# Designing a minibinder for a DUF4890 domain-containing protein from Flavobacteriaceae

Target sequence: MKKLILLAITFFAMNVCMAQDPIYQNGNDRFEKEAYKLAKEYNKKLVLSGKQFNLFQKKIEEFKIKREKIEKQYKGKEKLDMLYKLQAQETGEMRNILTQPQFRLYEEIKPKYQPLEVVE

Starting binder sequence: QFNMSDEQWKEYEDALVLLMKLEHQKLSPEERREVLEKTRRIAEKLPPEYGDYFWRKVKKLEQ

Folding the sequences together gives this model.
Amino acid sequence: MKKLILLAITFFAMNVCMAQDPIYQNGNDRFEKEAYKLAKEYNKKLVLSGKQFNLFQKKIEEFKIKREKIEKQYKGKEKLDMLYKLQAQETGEMRNILTQPQFRLYEEIKPKYQPLEVVE
Amino acid sequence: QFNMSDEQWKEYEDALVLLMKLEHQKLSPEERREVLEKTRRIAEKLPPEYGDYFWRKVKKLEQ
């Protein structure tokens, strides 16, 4: 009973004032939104099927979460080495989602859409 | 589909890391030569369409 009332309040607040309710948002909600936006930008070039888009977006979200963990836990050269490995792993995993022509284009445009940090 | 084994994909990912080091880190002249040579060795083992990607990148970095 009380959970149903809480759900109703959360739904109403989201419609009226866009208030946040931490009970009904998981810690990955920001990454899901960011992954969706990024996937839409890639899709302008890659022309993904509906199934590909969903898988591609979920893979991007997965790697955004992993990136944040590295950014929080490591610094300096060790952080950069781990981020390079992560970036390469993300690229390699896209082989299971993209066709070969899409994958080649993905690699060519990725530095523009997902630039790496420059070490000074 | 891509005509590469899982082992070759692991080497491809290793080569991508080496390429990122070449592009984004300051390396000593000796470190740079070593990383370039390692990248070339990996690229030689890959099918042409994937090896050619690394050859293009390496060629730009040598200029």

All structures and effects on binding described here are computed predictions, not measurements.

## The binder's N-terminus and first helix

What does Q1Y+W9F+L16V do? Binder Gln1 hydrogen-bonds to the backbone of target Leu98, Trp9 rests on target Gly92, Arg95 and Phe103, and Leu16 meets target Ala88 and Thr91.

The design is predicted to diminish binding sharply, and no reliable complex emerges. Two smaller hydrophobic side chains may leave gaps, though no single edit can be blamed.

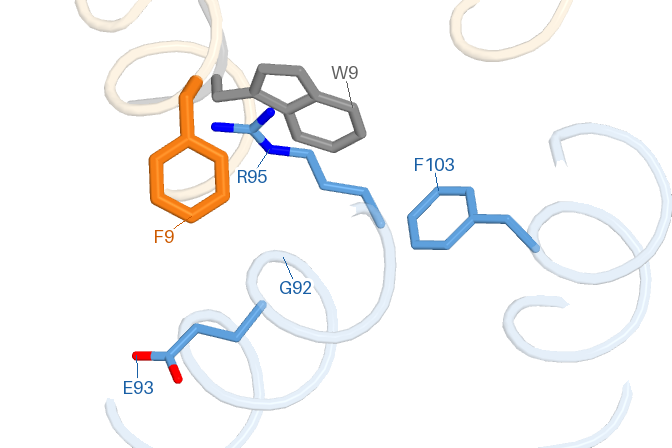
W9F beside target Gly92, Arg95 and Phe103, with the old side chain gray, the new one orange and target residues blue. Here and below, any dashes link polar atoms that lie close in one sampled model; a bond that most other predictions lack is treated as absent in the text.

How does Q1M+K21W fare? Besides the binder's Gln1, this replaces Lys21, which lies against target Tyr84 and near the like charge of target Lys77.

Predicted binding diminishes greatly, leaving the binder's position uncertain. Removing a repulsion could help in principle, but the bulky tryptophan or the change at the terminus may cost more.

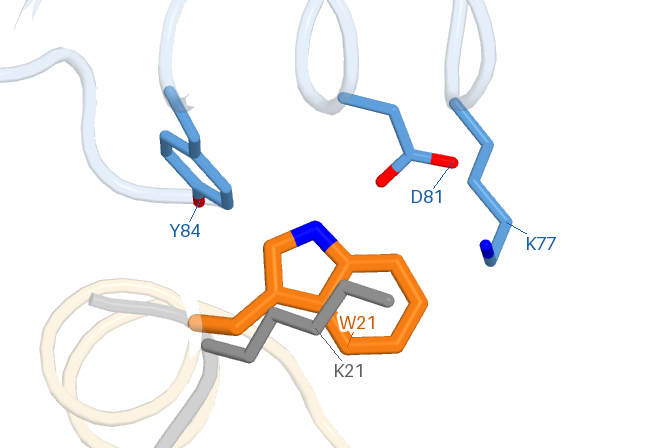
K21W overlaid on the parent's pose, near target Lys77, Asp81 and Tyr84.

What about F2D+K21N? Binder Phe2 sits among target Arg95, Thr99, Gln100 and Phe103, while binder Lys21 again gives up its place on target Tyr84.

These edits are predicted to diminish binding severely, with no dependable arrangement of the chains. Aspartate and asparagine are short and polar, so both probably forfeit nonpolar contact.

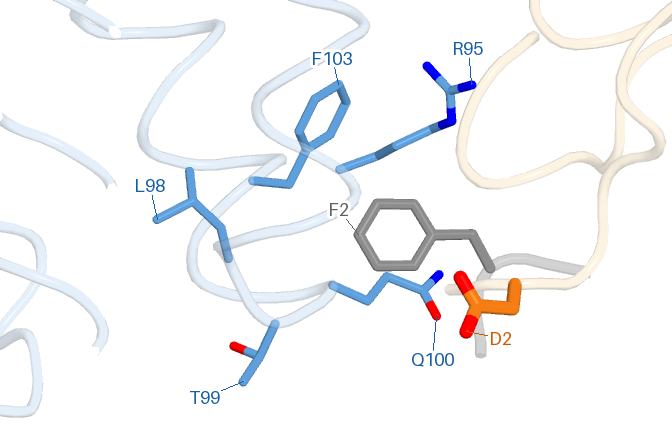
F2D overlaid on the parent's pose, among target Arg95, Thr99, Gln100 and Phe103.

## The faces of the first and third helices

What happens with Y50L+Y53W? In the binder's third helix, Tyr50 touches target Phe103, and Tyr53 lies along target Glu107 and Glu108.

The pair is predicted to diminish binding greatly, and the binder finds no convincing placement. Tryptophan may be too large here, or leucine too small; this design alone cannot say.

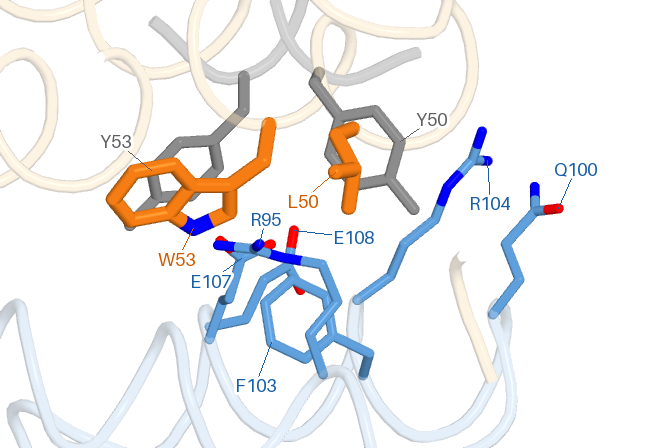
Y53W and Y50L near target Phe103, Arg104, Glu107 and Glu108.

How does W9Q+V17W compare with the parent sequence? Binder Trp9 covers target Gly92, Arg95 and Phe103, and binder Val17 nestles against target Tyr84 and Lys85.

Binding is predicted to diminish steeply, and the modelled complex is unreliable. Plausibly, glutamine leaves a broad surface uncovered while the new tryptophan crowds a site suited to valine.

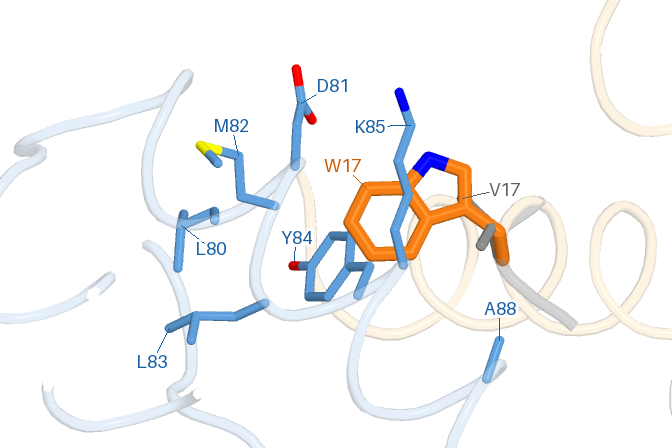
V17W overlaid on the parent's pose, beside target Tyr84, Lys85 and Ala88.

What follows from E13K+M20Y? Binder Glu13 contacts target Ala88 and Gly92, while binder Met20 fits among target Tyr84, Gln87, Ala88 and Leu116.

The design is expected to diminish binding drastically and yields no trustworthy pose. A rigid ring may not fit where methionine bends, and the reversed charge may be unwelcome near target Lys85 and Arg95.

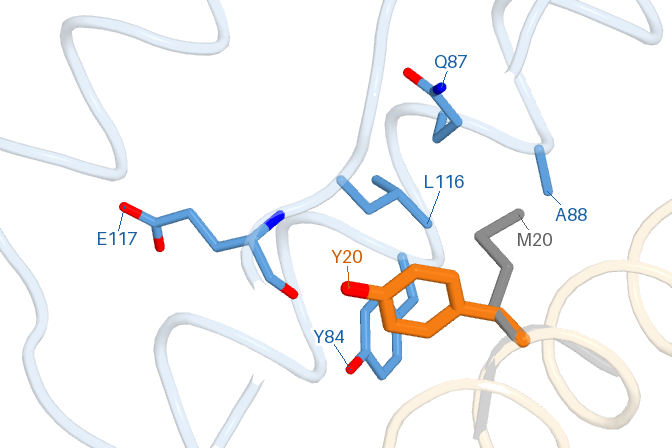
M20Y overlaid on the parent's pose, among target Tyr84, Gln87, Ala88 and Leu116.

And E13R+R56K? This replaces binder Glu13, over target Ala88 and Gly92, and binder Arg56, which forms a salt bridge with target Glu108.

Again, predicted binding diminishes sharply, without a settled complex. Lysine preserves the charge at binder position 56, so suspicion leans toward the positive charge at 13, although neither edit is isolated.

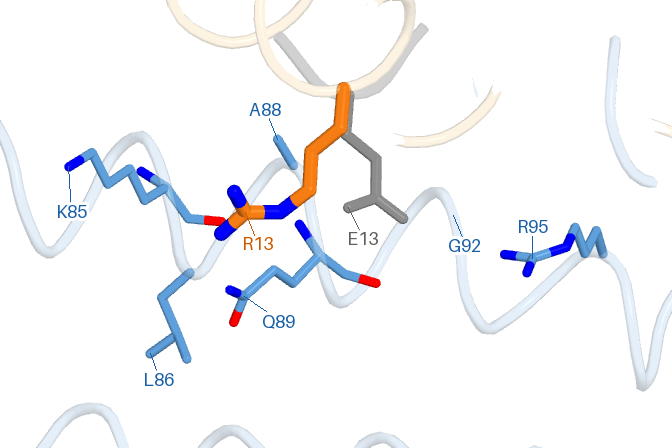
E13R overlaid on the parent's pose, near target Lys85, Ala88, Gly92 and Arg95.

What does Y50L+Y53L bring? It removes the binder's Tyr50 from target Phe103 and its Tyr53 from target Glu107 and Glu108.

This design is predicted to boost binding and becomes the parent sequence. Binder Leu50 still meets target Phe103, and Leu53 touches target Arg104 and Glu107. The gain comes even though binder Arg56 nears the like-charged target Arg104, Gln1 loses its hydrogen bond, and Phe2 leaves target Arg95 and Thr99. Only position 53 differs from Y50L+Y53W, which implicates tryptophan there, probably through its size.

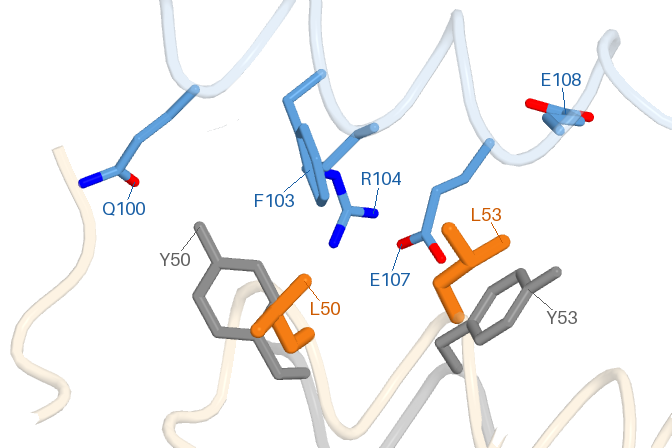
Y53L and Y50L beside target Phe103, Arg104, Glu107 and Glu108.

## The binder's loops and the patch around target Phe103

Does Q25M make a difference? Binder Gln25, in the loop after the first helix, now hydrogen-bonds to target Asp81 and leans on target Tyr84.

Predicted binding is essentially unchanged, so the parent sequence stays. Methionine keeps the contact with target Tyr84 and reaches target Lys77, perhaps offsetting the lost hydrogen bond.

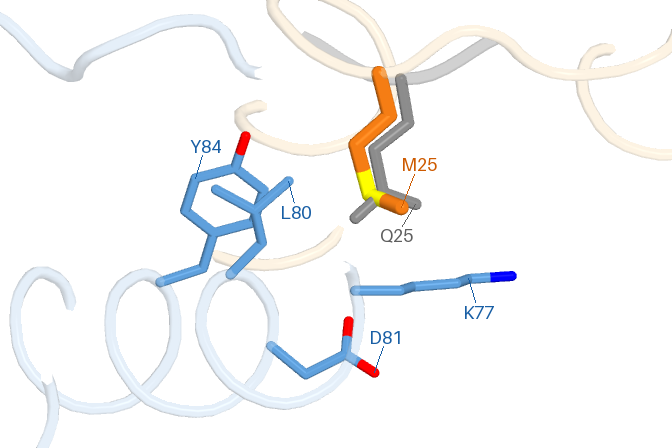
Q25M near target Lys77, Asp81 and Tyr84.

What is the effect of F2W+Y12F+L53F? Binder Phe2 touches target Gln100 and Phe103, Tyr12 contacts and hydrogen-bonds to target Glu107, and Leu53 meets target Arg104 and Glu107.

Together the edits are predicted to boost binding, and all are carried forward. Binder Trp2 keeps the same partners. Phe12 loses the hydrogen bond but lies against target Thr91, Phe103 and Glu107, while Phe53 rests on target Glu107 and Glu108. Fuller nonpolar coverage is a likely reason, but the credit cannot be divided from this design.

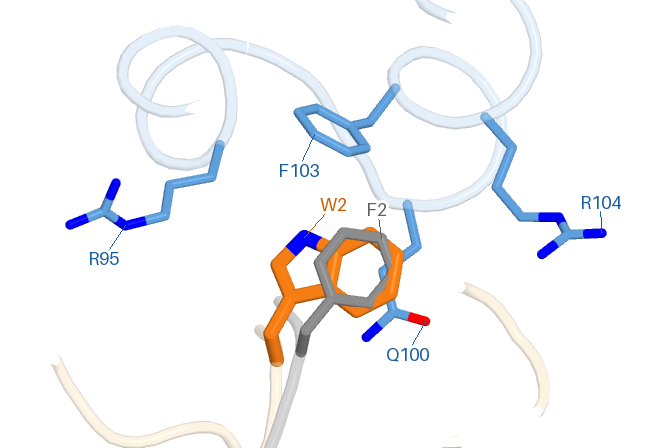
F2W beside target Arg95, Gln100, Phe103 and Arg104.

What does W2Y do alone? The binder's new Trp2 sits against target Gln100 and Phe103.

The edit is predicted to diminish binding. Tyrosine touches the same target residues, so the contacts offer no clear explanation; tryptophan's broader ring may simply cover them better.

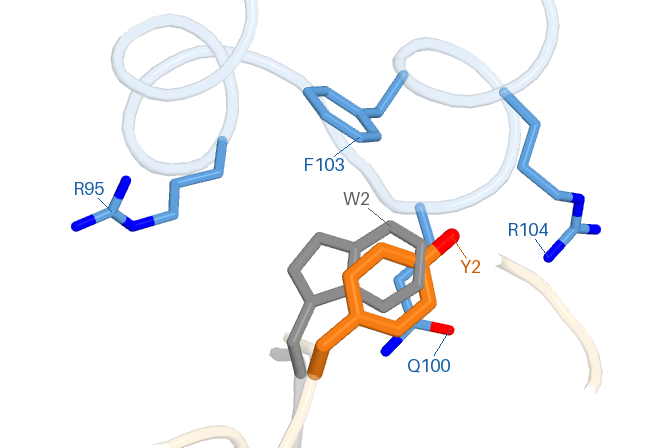
W2Y beside target Gln100, Phe103 and Arg104.

How does W2F+E13K turn out? Binder Trp2, on target Gln100 and Phe103, reverts to its starting residue, and binder Glu13, on target Ala88, reverses charge.

Computed binding diminishes greatly, and no credible pose remains. Earlier parent sequences dock with Phe2, making Lys13 the likelier cause, in keeping with the other positively charged replacements there.

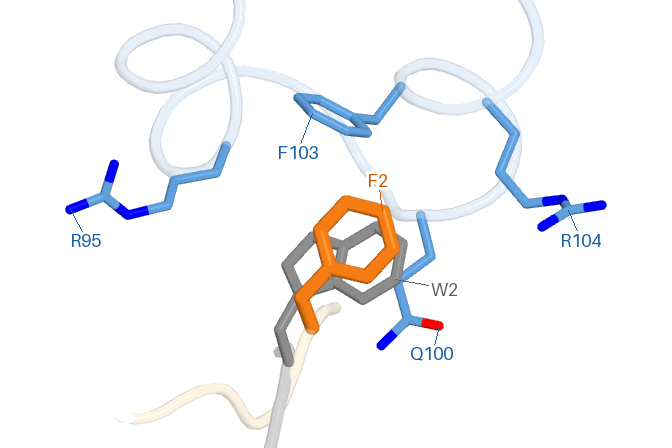
W2F overlaid on the parent's pose, near target Gln100 and Phe103.

## The surface around target Tyr84 and Ala88

What comes of K21A? Binder Lys21 lies against target Tyr84.

This edit alone is predicted to diminish binding severely, leaving no reliable complex. Lysine's long hydrocarbon stem may cover the tyrosine ring, and its charge may suit nearby target Asp81. Alanine offers neither, nor would the earlier tryptophan or asparagine supply that combination.

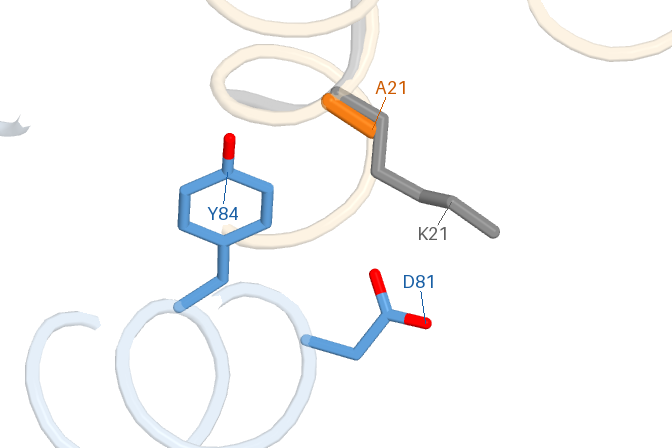
K21A overlaid on the parent's pose, beside target Asp81 and Tyr84.

What about D6L+F12I+L16K? Binder Asp6 now only grazes target Arg95, Phe12 contacts target Thr91, Phe103 and Glu107, and Leu16 covers target Ala88 and Thr91.

The combination is predicted to diminish binding sharply, with the binder's placement unresolved. Burying a lysine against a largely nonpolar patch is probably costly, as is losing the aromatic ring, but their effects cannot be separated.

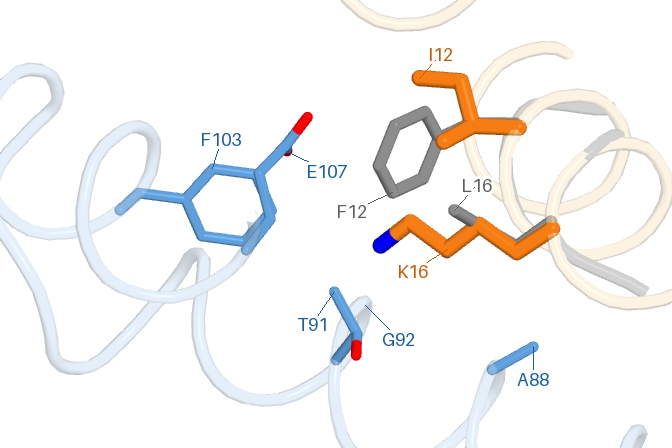
L16K and F12I overlaid on the parent's pose, near target Ala88, Thr91, Phe103 and Glu107.

Where does Q25L+E49D+L50I lead? Binder Gln25 hydrogen-bonds to target Asp81 and touches target Tyr84, Glu49 brushes target Arg104, and Leu50 meets target Phe103.

The design is predicted to diminish binding. Binder Asp49 gains a salt bridge with target Arg104, and Trp2 gains contact and a backbone hydrogen bond with target Arg95. However, Leu25 retains only the contact with target Tyr84, binder His24 leaves that ring, and Ile50 has no consistent partner. The lost contacts apparently outweigh the new ones.

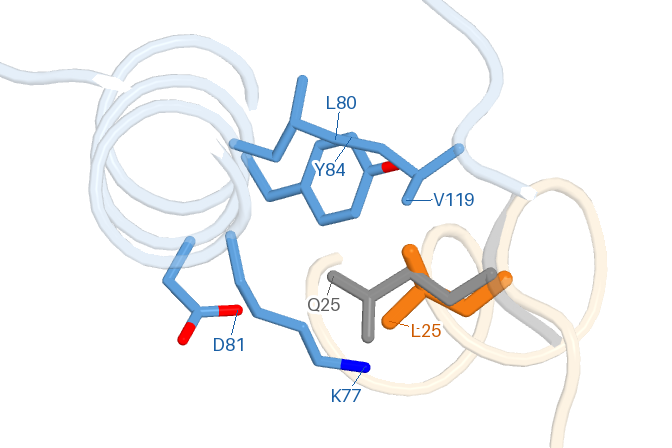
Q25L near target Lys77, Asp81 and Tyr84.

What happens with V17W+L50W? Binder Val17 sits against target Tyr84 and Lys85, and binder Leu50 against target Phe103.

Binding is predicted to diminish greatly, and the binder adopts a different pose. Its Trp17 now touches target Gln87, Lys110, Pro111, Pro115 and Leu116, while its Trp50 meets target Lys77 and Leu80. The move suggests that the original interface cannot accommodate one or both rings.

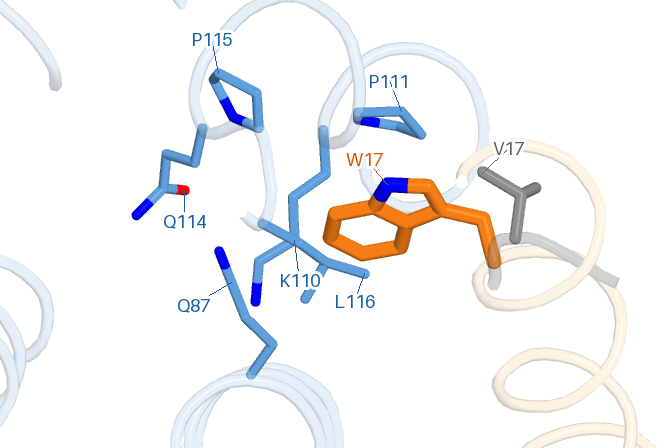
V17W near target Gln87, Lys110, Pro111, Pro115 and Leu116, with the parent binder overlaid on the new pose.

## The second helix and the helices facing the target

Does V35T matter? Binder Val35, in the second helix, has no lasting contact with the target.

The edit is predicted to boost binding and joins the parent sequence. Threonine makes no lasting contact either, and binder His24 loses its contact with target Tyr84. The contacts do not explain the gain, which might arise indirectly within the binder.

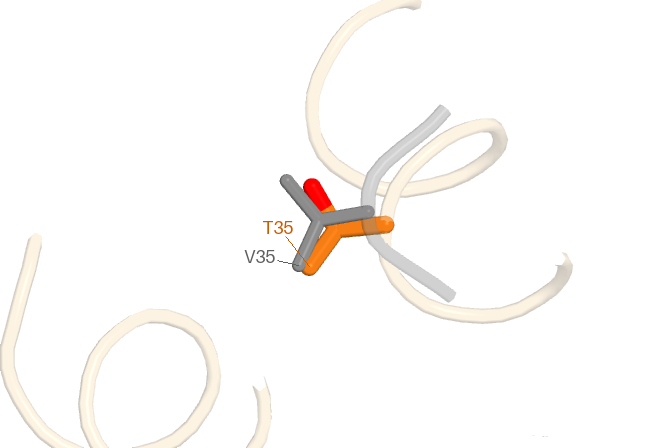
V35T, with no target residue close enough to be drawn.

How does D6H+F12A+V17I perform? Binder Asp6 skims target Arg95, Phe12 rests on target Thr91, Phe103 and Glu107, and Val17 meets target Tyr84 and Lys85.

Predicted binding diminishes steeply, and the chains find no dependable fit. A cavity left by alanine is a plausible cause, though the other edits may contribute.

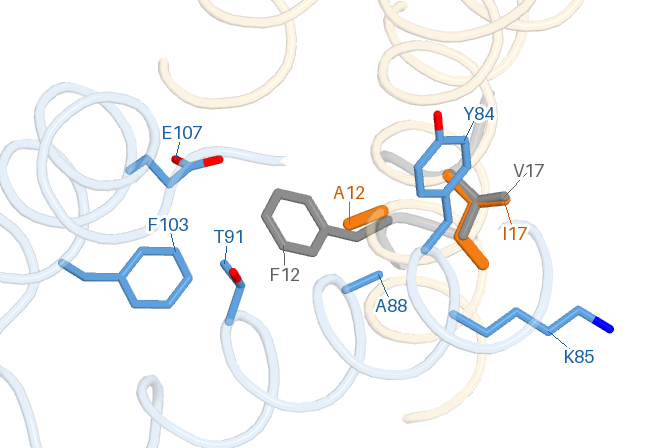
V17I and F12A overlaid on the parent's pose, near target Tyr84, Lys85, Thr91 and Phe103.

What does E13P+L50I do? Binder Glu13 touches target Ala88 and Gln89, and binder Leu50 touches target Phe103.

The pair is predicted to diminish binding drastically, with no convincing complex. Proline lacks the backbone hydrogen that a helix needs and may distort the main binding helix. Isoleucine may add to the loss, having missed target Phe103 before.

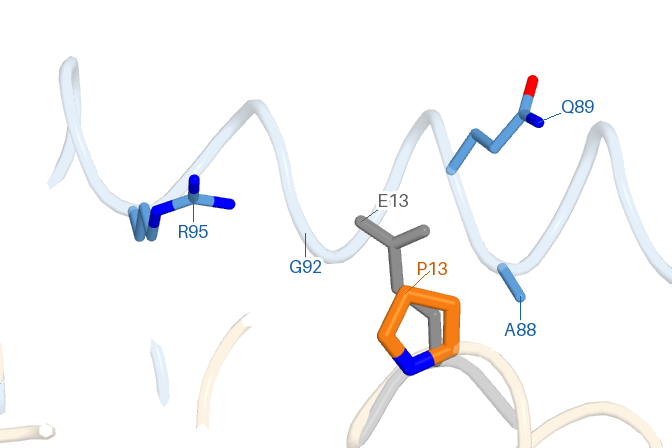
E13P overlaid on the parent's pose, near target Ala88, Gln89 and Gly92.

## The whole interface

The best design carries F2W+Y12F+V35T+Y50L+Y53F relative to the start. Together these edits are predicted to boost binding greatly, and the interface is modelled with confidence.

Final binder sequence: QWNMSDEQWKEFEDALVLLMKLEHQKLSPEERRETLEKTRRIAEKLPPELGDFFWRKVKKLEQ

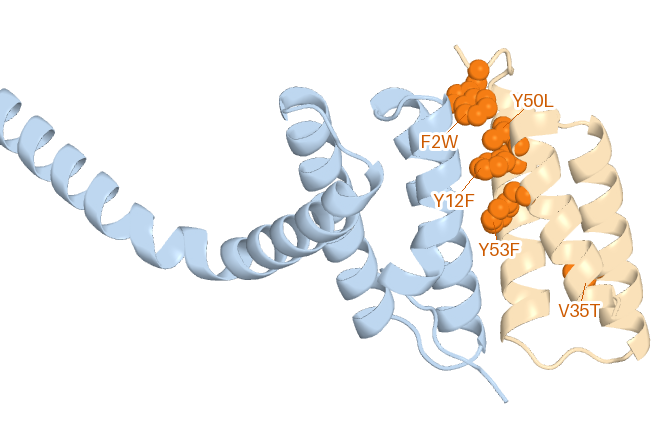
The final complex, with the target pale blue, the binder pale orange and side chains that differ from the start as orange spheres.

The predictions favor a hydrophobic cluster around target Phe103, made of binder Trp2, Trp9, Phe12 and Leu50. At binder position 2, tryptophan is preferred to tyrosine. Position 53, beside target Glu107 and Glu108, accepts leucine or phenylalanine but appears not to suit tryptophan, and binder Arg56 supplies a salt bridge to target Glu108.

Around target Tyr84 and Ala88, the favored binder side chains are modest in size or flexible: Leu16, Val17, Met20 and Lys21, with the clearest evidence for the lysine. Binder His24 makes a backbone hydrogen bond with target Val119, and position 25 tolerates glutamine or methionine.

The predictions argue against alanine at binder position 21. More tentatively, since those edits come in combinations, they also disfavor positive charge or proline in place of Glu13, smaller side chains at 9 and 12, charge at 16, bulky rings at 17 and 20, and isoleucine at 50.